Side-chain replacements in an antibody Fv directed at a Rieske domain-containing protein

The target is a Rieske domain-containing protein from Actinomycetota: MSGVVVGRVDEIPVGEGRTFTVDGEQVAVYRMRDGSLRALGAVCPHLGGPLADGLTDDDAVVCPLHGRTYDLATGAELTGSGPGVCTHPVGAEPDGSIHISACRARTKP

The starting Fv has heavy (HC) and light (LC) chains, each numbered sequentially: VH: QVQLVQSGAEVKKPGSSVKVSCKASGYIPKIYTISWVRQAPGQGLEWIGGILTSFEITNYNAKFQGRVTITVDKSTTTAYMELSSLRSEDTAVYFCARVLYTPNASFMEVWGQGTTVTVSS VL: DIQMTQSPSSLSASVGDRVTITCKASQSIDSYLAWYQQKPGKAPKFLIYAASNLDSGVPDRFSGSGSGTDFTLTISSLQPEDFATYFCQQTYDWPDTFGQGTKLEIK

Here is the predicted structure of the unmutated complex.
Amino acid sequence: MSGVVVGRVDEIPVGEGRTFTVDGEQVAVYRMRDGSLRALGAVCPHLGGPLADGLTDDDAVVCPLHGRTYDLATGAELTGSGPGVCTHPVGAEPDGSIHISACRARTKP
Amino acid sequence: QVQLVQSGAEVKKPGSSVKVSCKASGYIPKIYTISWVRQAPGQGLEWIGGILTSFEITNYNAKFQGRVTITVDKSTTTAYMELSSLRSEDTAVYFCARVLYTPNASFMEVWGQGTTVTVSS
Amino acid sequence: DIQMTQSPSSLSASVGDRVTITCKASQSIDSYLAWYQQKPGKAPKFLIYAASNLDSGVPDRFSGSGSGTDFTLTISSLQPEDFATYFCQQTYDWPDTFGQGTKLEIK
Repeated sequence: MSGVVVGRVDEIPVGEGRTFTVDGEQVAVYRMRDGSLRALGAVCPHLGGPLADGLTDDDAVVCPLHGRTYDLATGAELTGSGPGVCTHPVGAEPDGSIHISACRARTKP
Repeated sequence: QVQLVQSGAEVKKPGSSVKVSCKASGYIPKIYTISWVRQAPGQGLEWIGGILTSFEITNYNAKFQGRVTITVDKSTTTAYMELSSLRSEDTAVYFCARVLYTPNASFMEVWGQGTTVTVSS
Repeated sequence: DIQMTQSPSSLSASVGDRVTITCKASQSIDSYLAWYQQKPGKAPKFLIYAASNLDSGVPDRFSGSGSGTDFTLTISSLQPEDFATYFCQQTYDWPDTFGQGTKLEIK
């Protein structure tokens, strides 16, 4: 599945996330301290909280609404209740453009 | 192999508090949740709440209405559950369990041995 | 809260029997259901996640099925060590809730 260019890496401060629209779907892209990118579905499955605005470290993001927490690599819900989110292949082009592909099949933990 | 070892049995008077510990040993993933579940004599299982250790995110069953506090000491890999304003109906075996998860499931993979709390006057 | 109702509350069966225990949720929980076995005086033991996936080391005589609201645990040929109480648990939404349990006694 080929990716779609959605914006630029410099739109995202290191350690933060921003929401981009990909074919009508909202995808949160997070810029990690090591320069890598992570991408998840932007809408918390619980009550629709905006995941791009969540507290994050290099491994997980906390939904700001009720604290549901998602693994940035797998999309799994880490507090032990409810569905996870889909992860998306994401990368940066040399010119700083972000490309995002369709969501990944989930892996078993 | 992960093991969860809980503190010993407690006998308490109504109105007091109890603090049960749950020490994890063996392979411990960086991010995990410890849940607390109790079982009154002859009864089923009741979820009390849990804590996600990395962010110390807690969630509680509303039934316990501000009487429960769950904490973790990451340096000793020990979780604690404190229940205050004890009543006789709080008499139960209290279990801790480590939660494991996938994007489409979560479950209590490993359980502690249980801590009997008896509340009597 | 999501209510979980197990049937039957208890049953007696002989070694070699096929045993079926059901669990019904008060609303759809997709496949966010786990099964546990508990022997007297012991902590529950995890058996099945996501309605149908056996934990490693669980004998293949155990199986789980269902999605949505109706779930089943089956033991295809009962063994003496299967005497226990069985619980289902939903993990779809807080608070996590358990069925009331099914006590399986060996005749």

All structures and binding effects described here are computed predictions, and none rests on an experimental measurement.

Round 1 introduces HC N104R/LC Y49L, and the variant is predicted to bind more weakly than the starting Fv, which remains the parent sequence. HC Asn104 in CDR-H3 only grazes target Arg106, and the framework residue LC Tyr49 has no stable target contact. The variant cannot be placed reliably on the target, and these sparse contacts do not explain the loss.

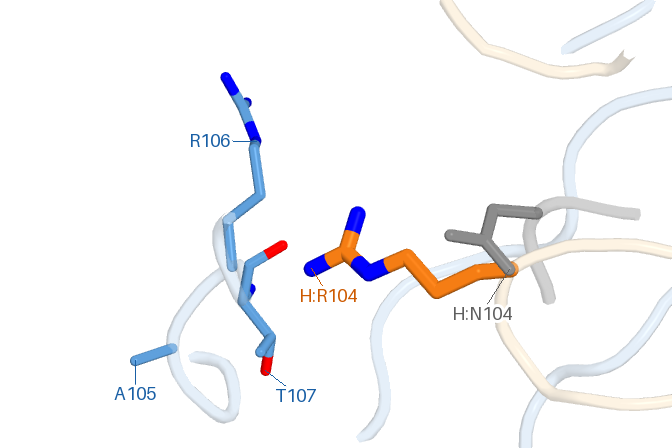
HC N104R near target Arg106, with the old side chain in gray, the new one in orange and target residues in blue. Dashes in these pictures mark polar contacts in a single prediction; the description keeps to bonds found in a majority of the models.

In round 2, LC W94F is predicted to bind more tightly and enters the parent sequence. The CDR-L3 tryptophan lies against target Arg68, Thr79 and Ser81. Phenylalanine covers target Thr79, Gly80 and Ser81 and keeps the backbone hydrogen bond to Ser81, while HC Phe55 loses contact with target Ala60. The smaller ring may fit more closely against this glycine-rich loop.

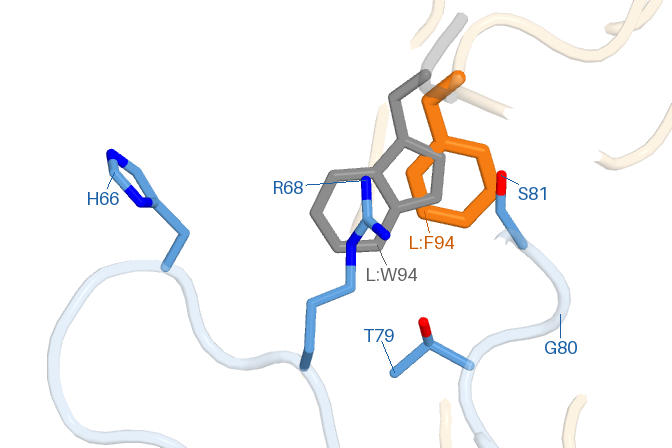
LC W94F beside target Arg68, Thr79, Gly80 and Ser81.

Round 3 tests HC T33N/Y101K, which is predicted to bind much more weakly and is discarded. In the parent sequence, HC Thr33 in CDR-H1 hydrogen-bonds to the backbone of target Leu78, and HC Tyr101 in CDR-H3 rests against the same residue. No dependable pose emerges for the variant. A disturbed hold on Leu78 is plausible, but neither replacement can be singled out.

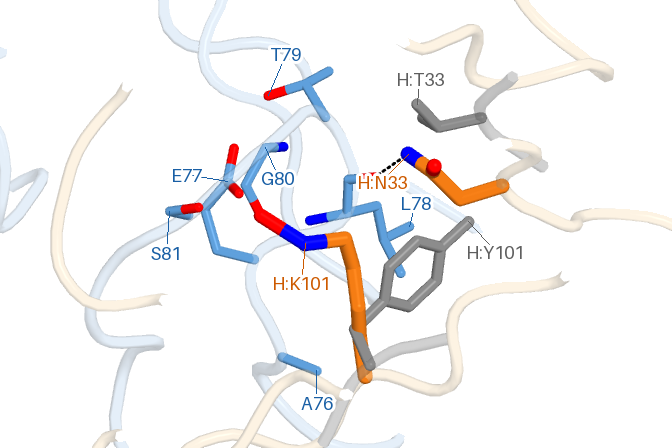
HC T33N/Y101K along the target segment from Ala76 to Ser81.

With HC F55L in round 4, the Fv is predicted to bind much more weakly, and the parent sequence stands. This CDR-H2 phenylalanine spans target Leu55, Asp57, Val62 and Thr69, whereas the placement of the leucine variant is uncertain. In this sequence background, the smaller side chain may be unable to make up for the ring's packing.

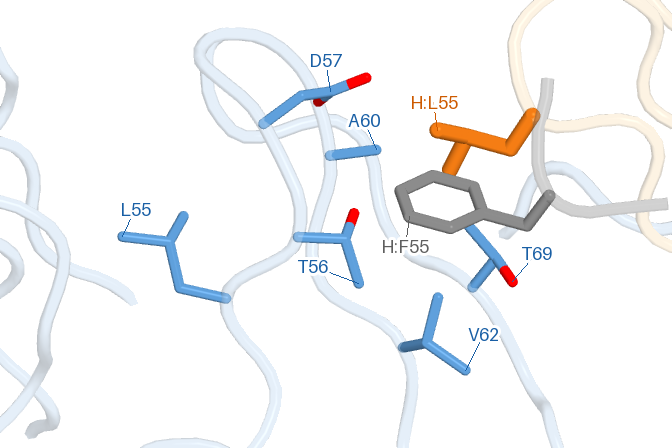
HC F55L facing target Leu55, Asp57, Val62 and Thr69.

The round 5 variant, HC I31Y/LC F94P, is predicted to bind more weakly and is set aside. HC Ile31 in CDR-H1 touches target Asp59; tyrosine also reaches target Ala60 and Leu78 and hydrogen-bonds to Asp57. LC Pro94, however, retains only its packing against target Ser81, and the backbone hydrogen bonds from LC positions 92 to 94 disappear. Proline lacks an amide hydrogen and restricts the backbone, so losses in CDR-L3 may outweigh the heavy-chain gains.

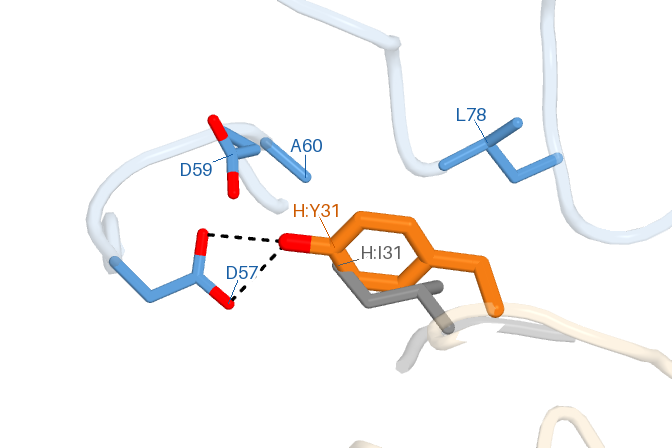
HC I31Y among target Asp57, Asp59, Ala60 and Leu78.

Round 6 makes the replacement HC S106H, which is predicted to bind much more weakly and is not kept. The CDR-H3 serine sits against target Gly80 and hydrogen-bonds to its backbone. An imidazole ring may be too bulky for so close an approach, although there is no reliable pose to confirm this.

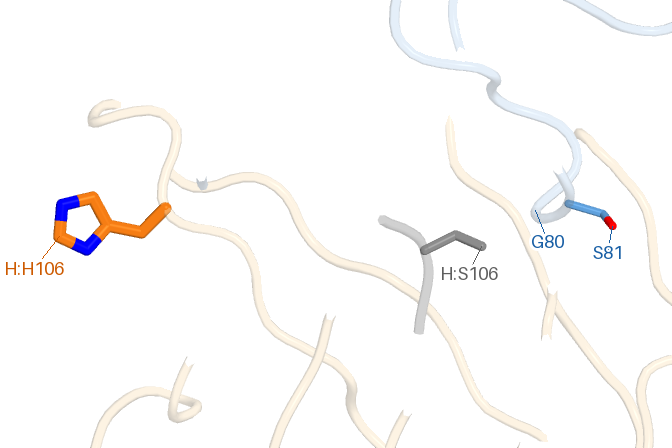
HC S106H laid onto the parent pose, near target Gly80 and Ser81.

In round 7, HC I31L/LC Y32G is predicted to bind much more weakly, leaving the parent sequence unchanged. HC Ile31 contacts target Asp59, and LC Tyr32 in CDR-L1 covers target Gly82 and Pro83. The variant's contacts are unresolved. Aromatic rings pack well against proline, making the missing tyrosine a likely cause, though it is not tested alone.

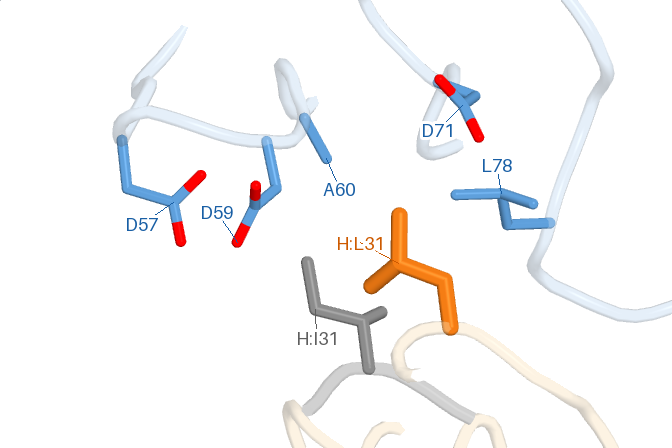
HC I31L near target Asp57, Asp59 and Leu78.

LC F94Y, in round 8, is predicted to bind much more weakly, so phenylalanine stays. Tyrosine adds only a hydroxyl to the ring that meets target Thr79, Gly80 and Ser81, yet the complex can no longer be modelled with confidence. The site may lack room or a hydrogen-bonding partner for that group.

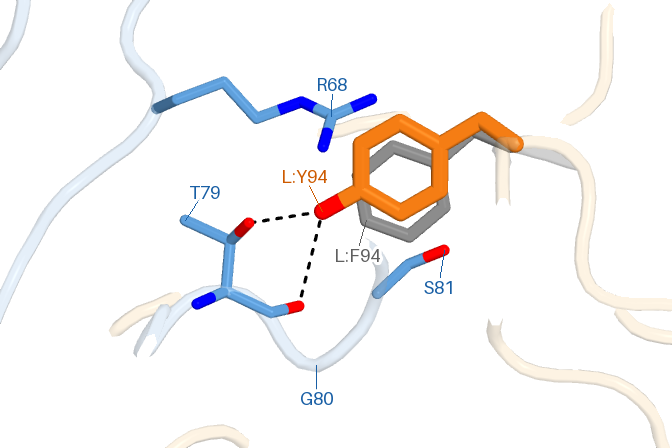
LC F94Y beside target Arg68, Thr79, Gly80 and Ser81.

Round 9 combines HC L52H/F55N, and the variant is predicted to bind much more weakly and is dropped. HC Leu52 lies against target Thr69, Leu78 and Thr79, next to the patch covered by HC Phe55. Making both CDR-H2 residues polar probably removes useful hydrophobic packing, but the new pose is uncertain and their effects cannot be separated.

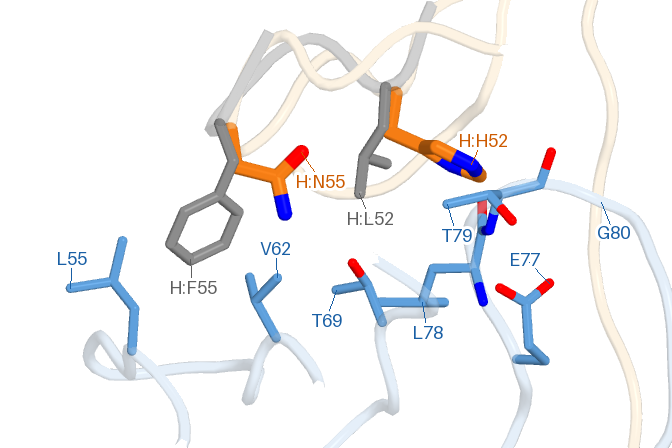
HC L52H/F55N laid onto the parent pose, near target Val62, Thr69, Leu78 and Thr79.

In round 10, HC K30V/S54K is predicted to bind about as tightly as the parent sequence, which is retained. Valine gives up the salt bridge from HC Lys30 to target Asp59, while lysine at HC position 54 turns a hydrogen bond with target Asp57 into a salt bridge. The loss and gain along this acidic loop may cancel.

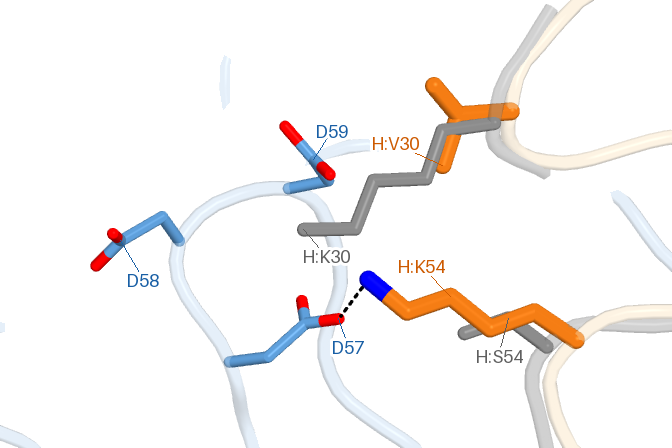
HC K30V/S54K beside target Asp57, Asp58 and Asp59.

Round 11 examines HC P103M, which is predicted to bind more weakly and is not adopted. The CDR-H3 proline forms a main-chain hydrogen bond with target Gly84. Methionine lacks this bond and merely brushes target Thr74, Ala76 and Thr107, suggesting that proline's rigidity holds the backbone in position.

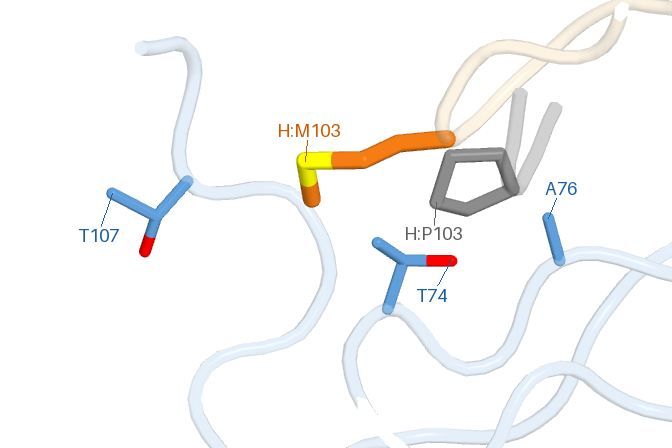
HC P103M near target Thr74, Ala76 and Thr107.

With HC L100E/Y101S in round 12, the Fv is predicted to bind more tightly, and both CDR-H3 replacements join the parent sequence. Neither leucine nor glutamate at HC position 100 makes a lasting target contact. HC Ser101 touches target Leu78, as tyrosine does, and adds a hydrogen bond to the backbone of target Glu77. Meanwhile, HC Ile31 leaves target Asp59 and HC Ser106 loses its bond to target Gly80. The short serine may suit a close approach to the backbone, but the gain belongs to the pair.

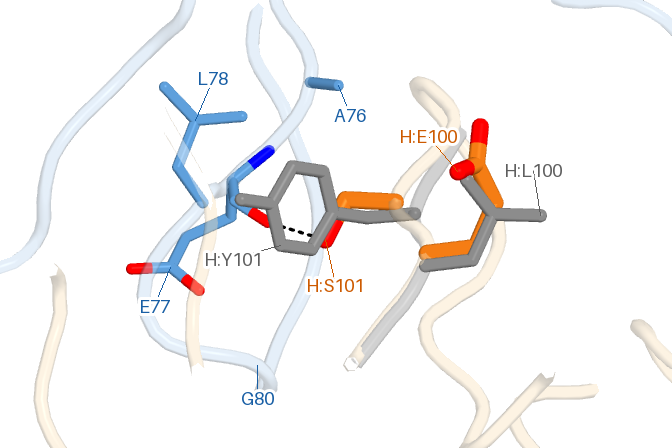
HC L100E/Y101S near target Ala76, Glu77, Leu78 and Gly80.

The round 13 variant, HC M108R, is predicted to bind more weakly and is discarded. Neither side chain at this CDR-H3 position steadily engages the target, yet the pose shifts. HC Lys30 and Ile31 gain contact with target Asp59, while HC Thr33 and Leu52 lose packing on the target's Leu78–Thr79 segment. The effect is presumably indirect, perhaps through the shape of CDR-H3.

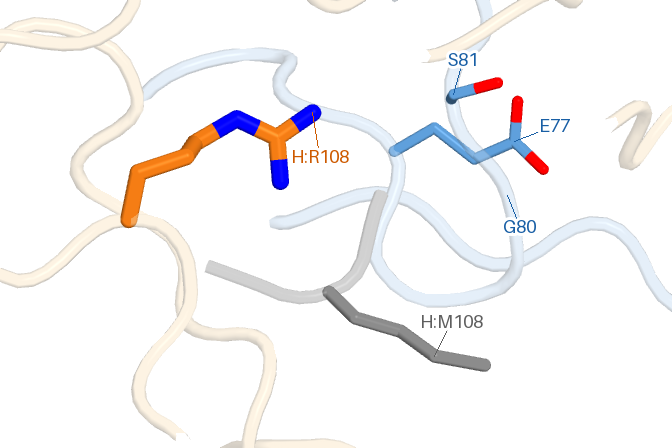
HC M108R with the parent laid onto the new pose, showing target Glu77, Gly80 and Ser81.

Round 14 tests HC T102K/LC F94P, which is predicted to bind more weakly and is not retained. HC position 102 stays marginal, skimming target Ala76 with either side chain. LC Pro94 loses the phenylalanine's packing on target Arg68 and Thr79 to Ser81, along with the backbone hydrogen bond. The pose shifts, and HC Thr33 and Leu52 lose packing on target Thr79. As in round 5, proline is a plausible but unisolated cause.

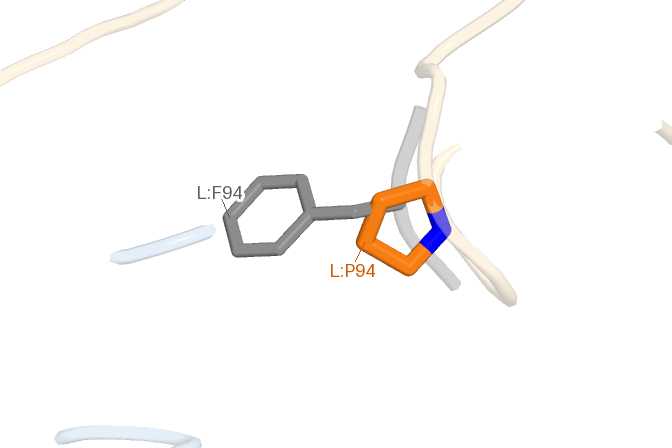
LC F94P with the parent laid onto the new pose and no target residue close enough to draw.

Round 15 returns to HC F55L, which is now predicted to bind more tightly and is carried forward. Leucine exchanges the ring's broad contacts for packing against target Thr56. HC Lys30 moves its salt bridge from target Asp59 to Asp58 and gains a hydrogen bond to the backbone of target Asp57, while HC Ser101 loses contact with target Leu78. Only HC L100E/Y101S distinguishes this variant from that of round 4, so the altered CDR-H3 may allow a fit against the acidic loop that suits leucine.

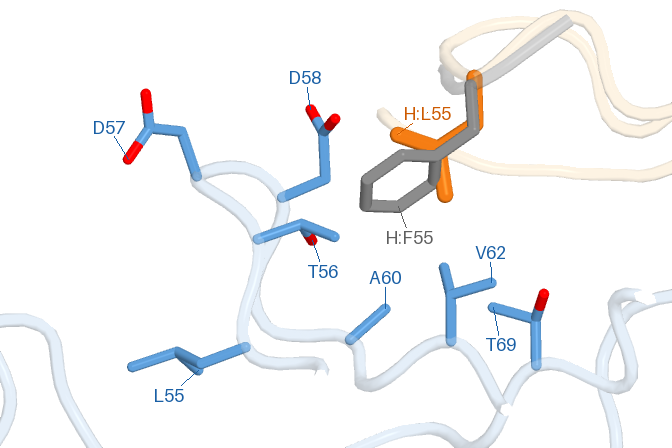
HC F55L near target Thr56, Asp57, Asp58 and Val62.

In round 16, HC T33S/LC D96Y is predicted to bind much more weakly and is dropped. LC Asp96 in CDR-L3 scarcely reaches target Gly80, whereas tyrosine packs there and bonds to its backbone. However, HC Ser33 loses threonine's hydrogen bond to the target Leu78 backbone and its packing on Thr79, and LC Tyr92, Asp93 and Phe94 also give up contacts. The new interactions apparently fail to compensate, and either replacement could be responsible.

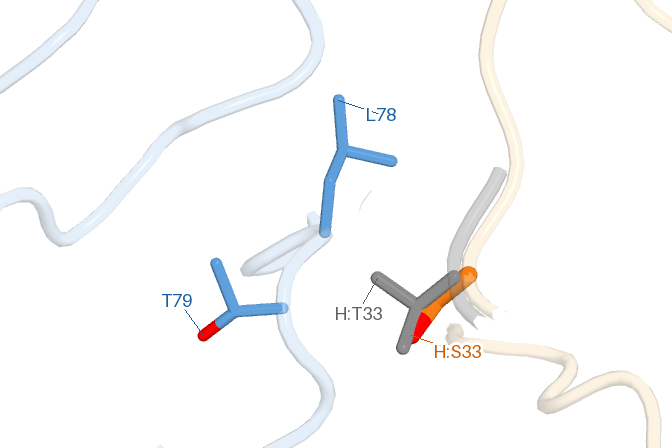
HC T33S beside target Leu78 and Thr79.

HC T102Y/S106L, in round 17, is predicted to bind much more weakly, and the parent sequence stands. HC position 102 remains peripheral, but the Fv adopts a different pose, in which HC position 106 leaves target Gly80 for target Lys108 and Pro109. Together with round 6, this suggests little room beside Gly80, though the tyrosine may contribute.

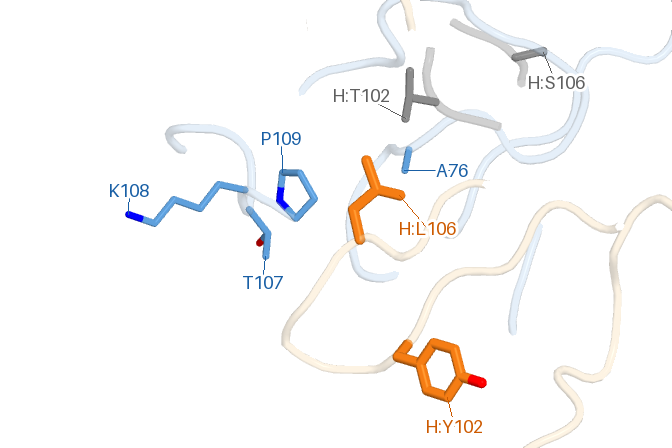
HC T102Y/S106L with the parent laid onto the new pose, showing target Ala76, Lys108 and Pro109.

Round 18 introduces HC N59F, which is predicted to bind more weakly and is set aside. The CDR-H2 asparagine lightly touches target Thr79, and phenylalanine packs against it more fully. Yet HC Lys30 loses its bond to the target Asp57 backbone and HC Ile31 leaves target Leu78, so accommodating the ring may cost more than it gains.

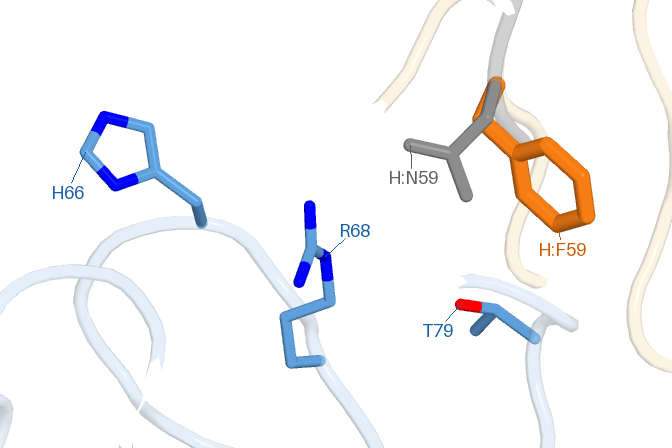
HC N59F near target His66, Arg68 and Thr79.

The best design carries HC F55L/L100E/Y101S and LC W94F, has a confidently modelled interface, and is predicted to bind much more tightly than the starting Fv: VH: QVQLVQSGAEVKKPGSSVKVSCKASGYIPKIYTISWVRQAPGQGLEWIGGILTSLEITNYNAKFQGRVTITVDKSTTTAYMELSSLRSEDTAVYFCARVESTPNASFMEVWGQGTTVTVSS VL: DIQMTQSPSSLSASVGDRVTITCKASQSIDSYLAWYQQKPGKAPKFLIYAASNLDSGVPDRFSGSGSGTDFTLTISSLQPEDFATYFCQQTYDFPDTFGQGTKLEIK

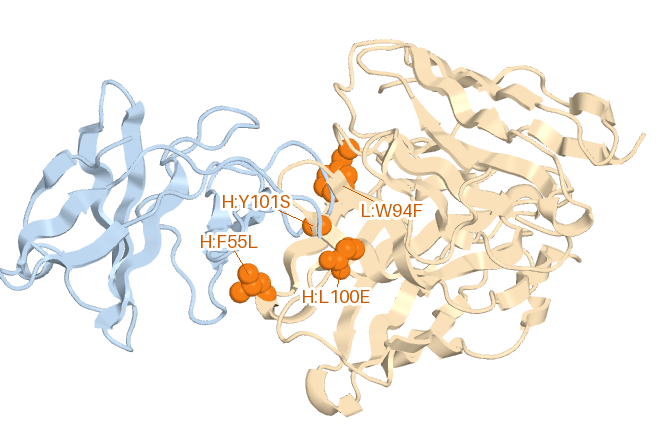
The final complex, with the target in pale blue, the Fv in pale orange and side chains that differ from the start as orange spheres.

The predictions favor a binder that follows the backbone of the target loop from Glu77 to Gly84. On the heavy chain, this means small hydroxyl-bearing residues at HC Thr33, Ser101 (alongside Glu100) and Ser106, a rigid HC Pro103, and nonpolar HC Ile31 and Leu52 against target Leu78. On the light chain, it means backbone hydrogen bonds from LC positions 91 to 94, aromatic LC Tyr32 and Tyr92 against target Pro83, acidic LC Asp93 opposite target Arg68, and phenylalanine in preference to tryptophan or tyrosine at LC position 94.

The target's acidic loop, Asp57 to Asp59, appears to suit a nearby lysine, while HC position 55 favors leucine over phenylalanine only with the altered CDR-H3. The predictions argue against bulk at HC positions 59 and 106 and arginine at HC position 108. Less directly, from paired replacements, they also disfavor proline at LC position 94 and polar residues at HC positions 52 and 55.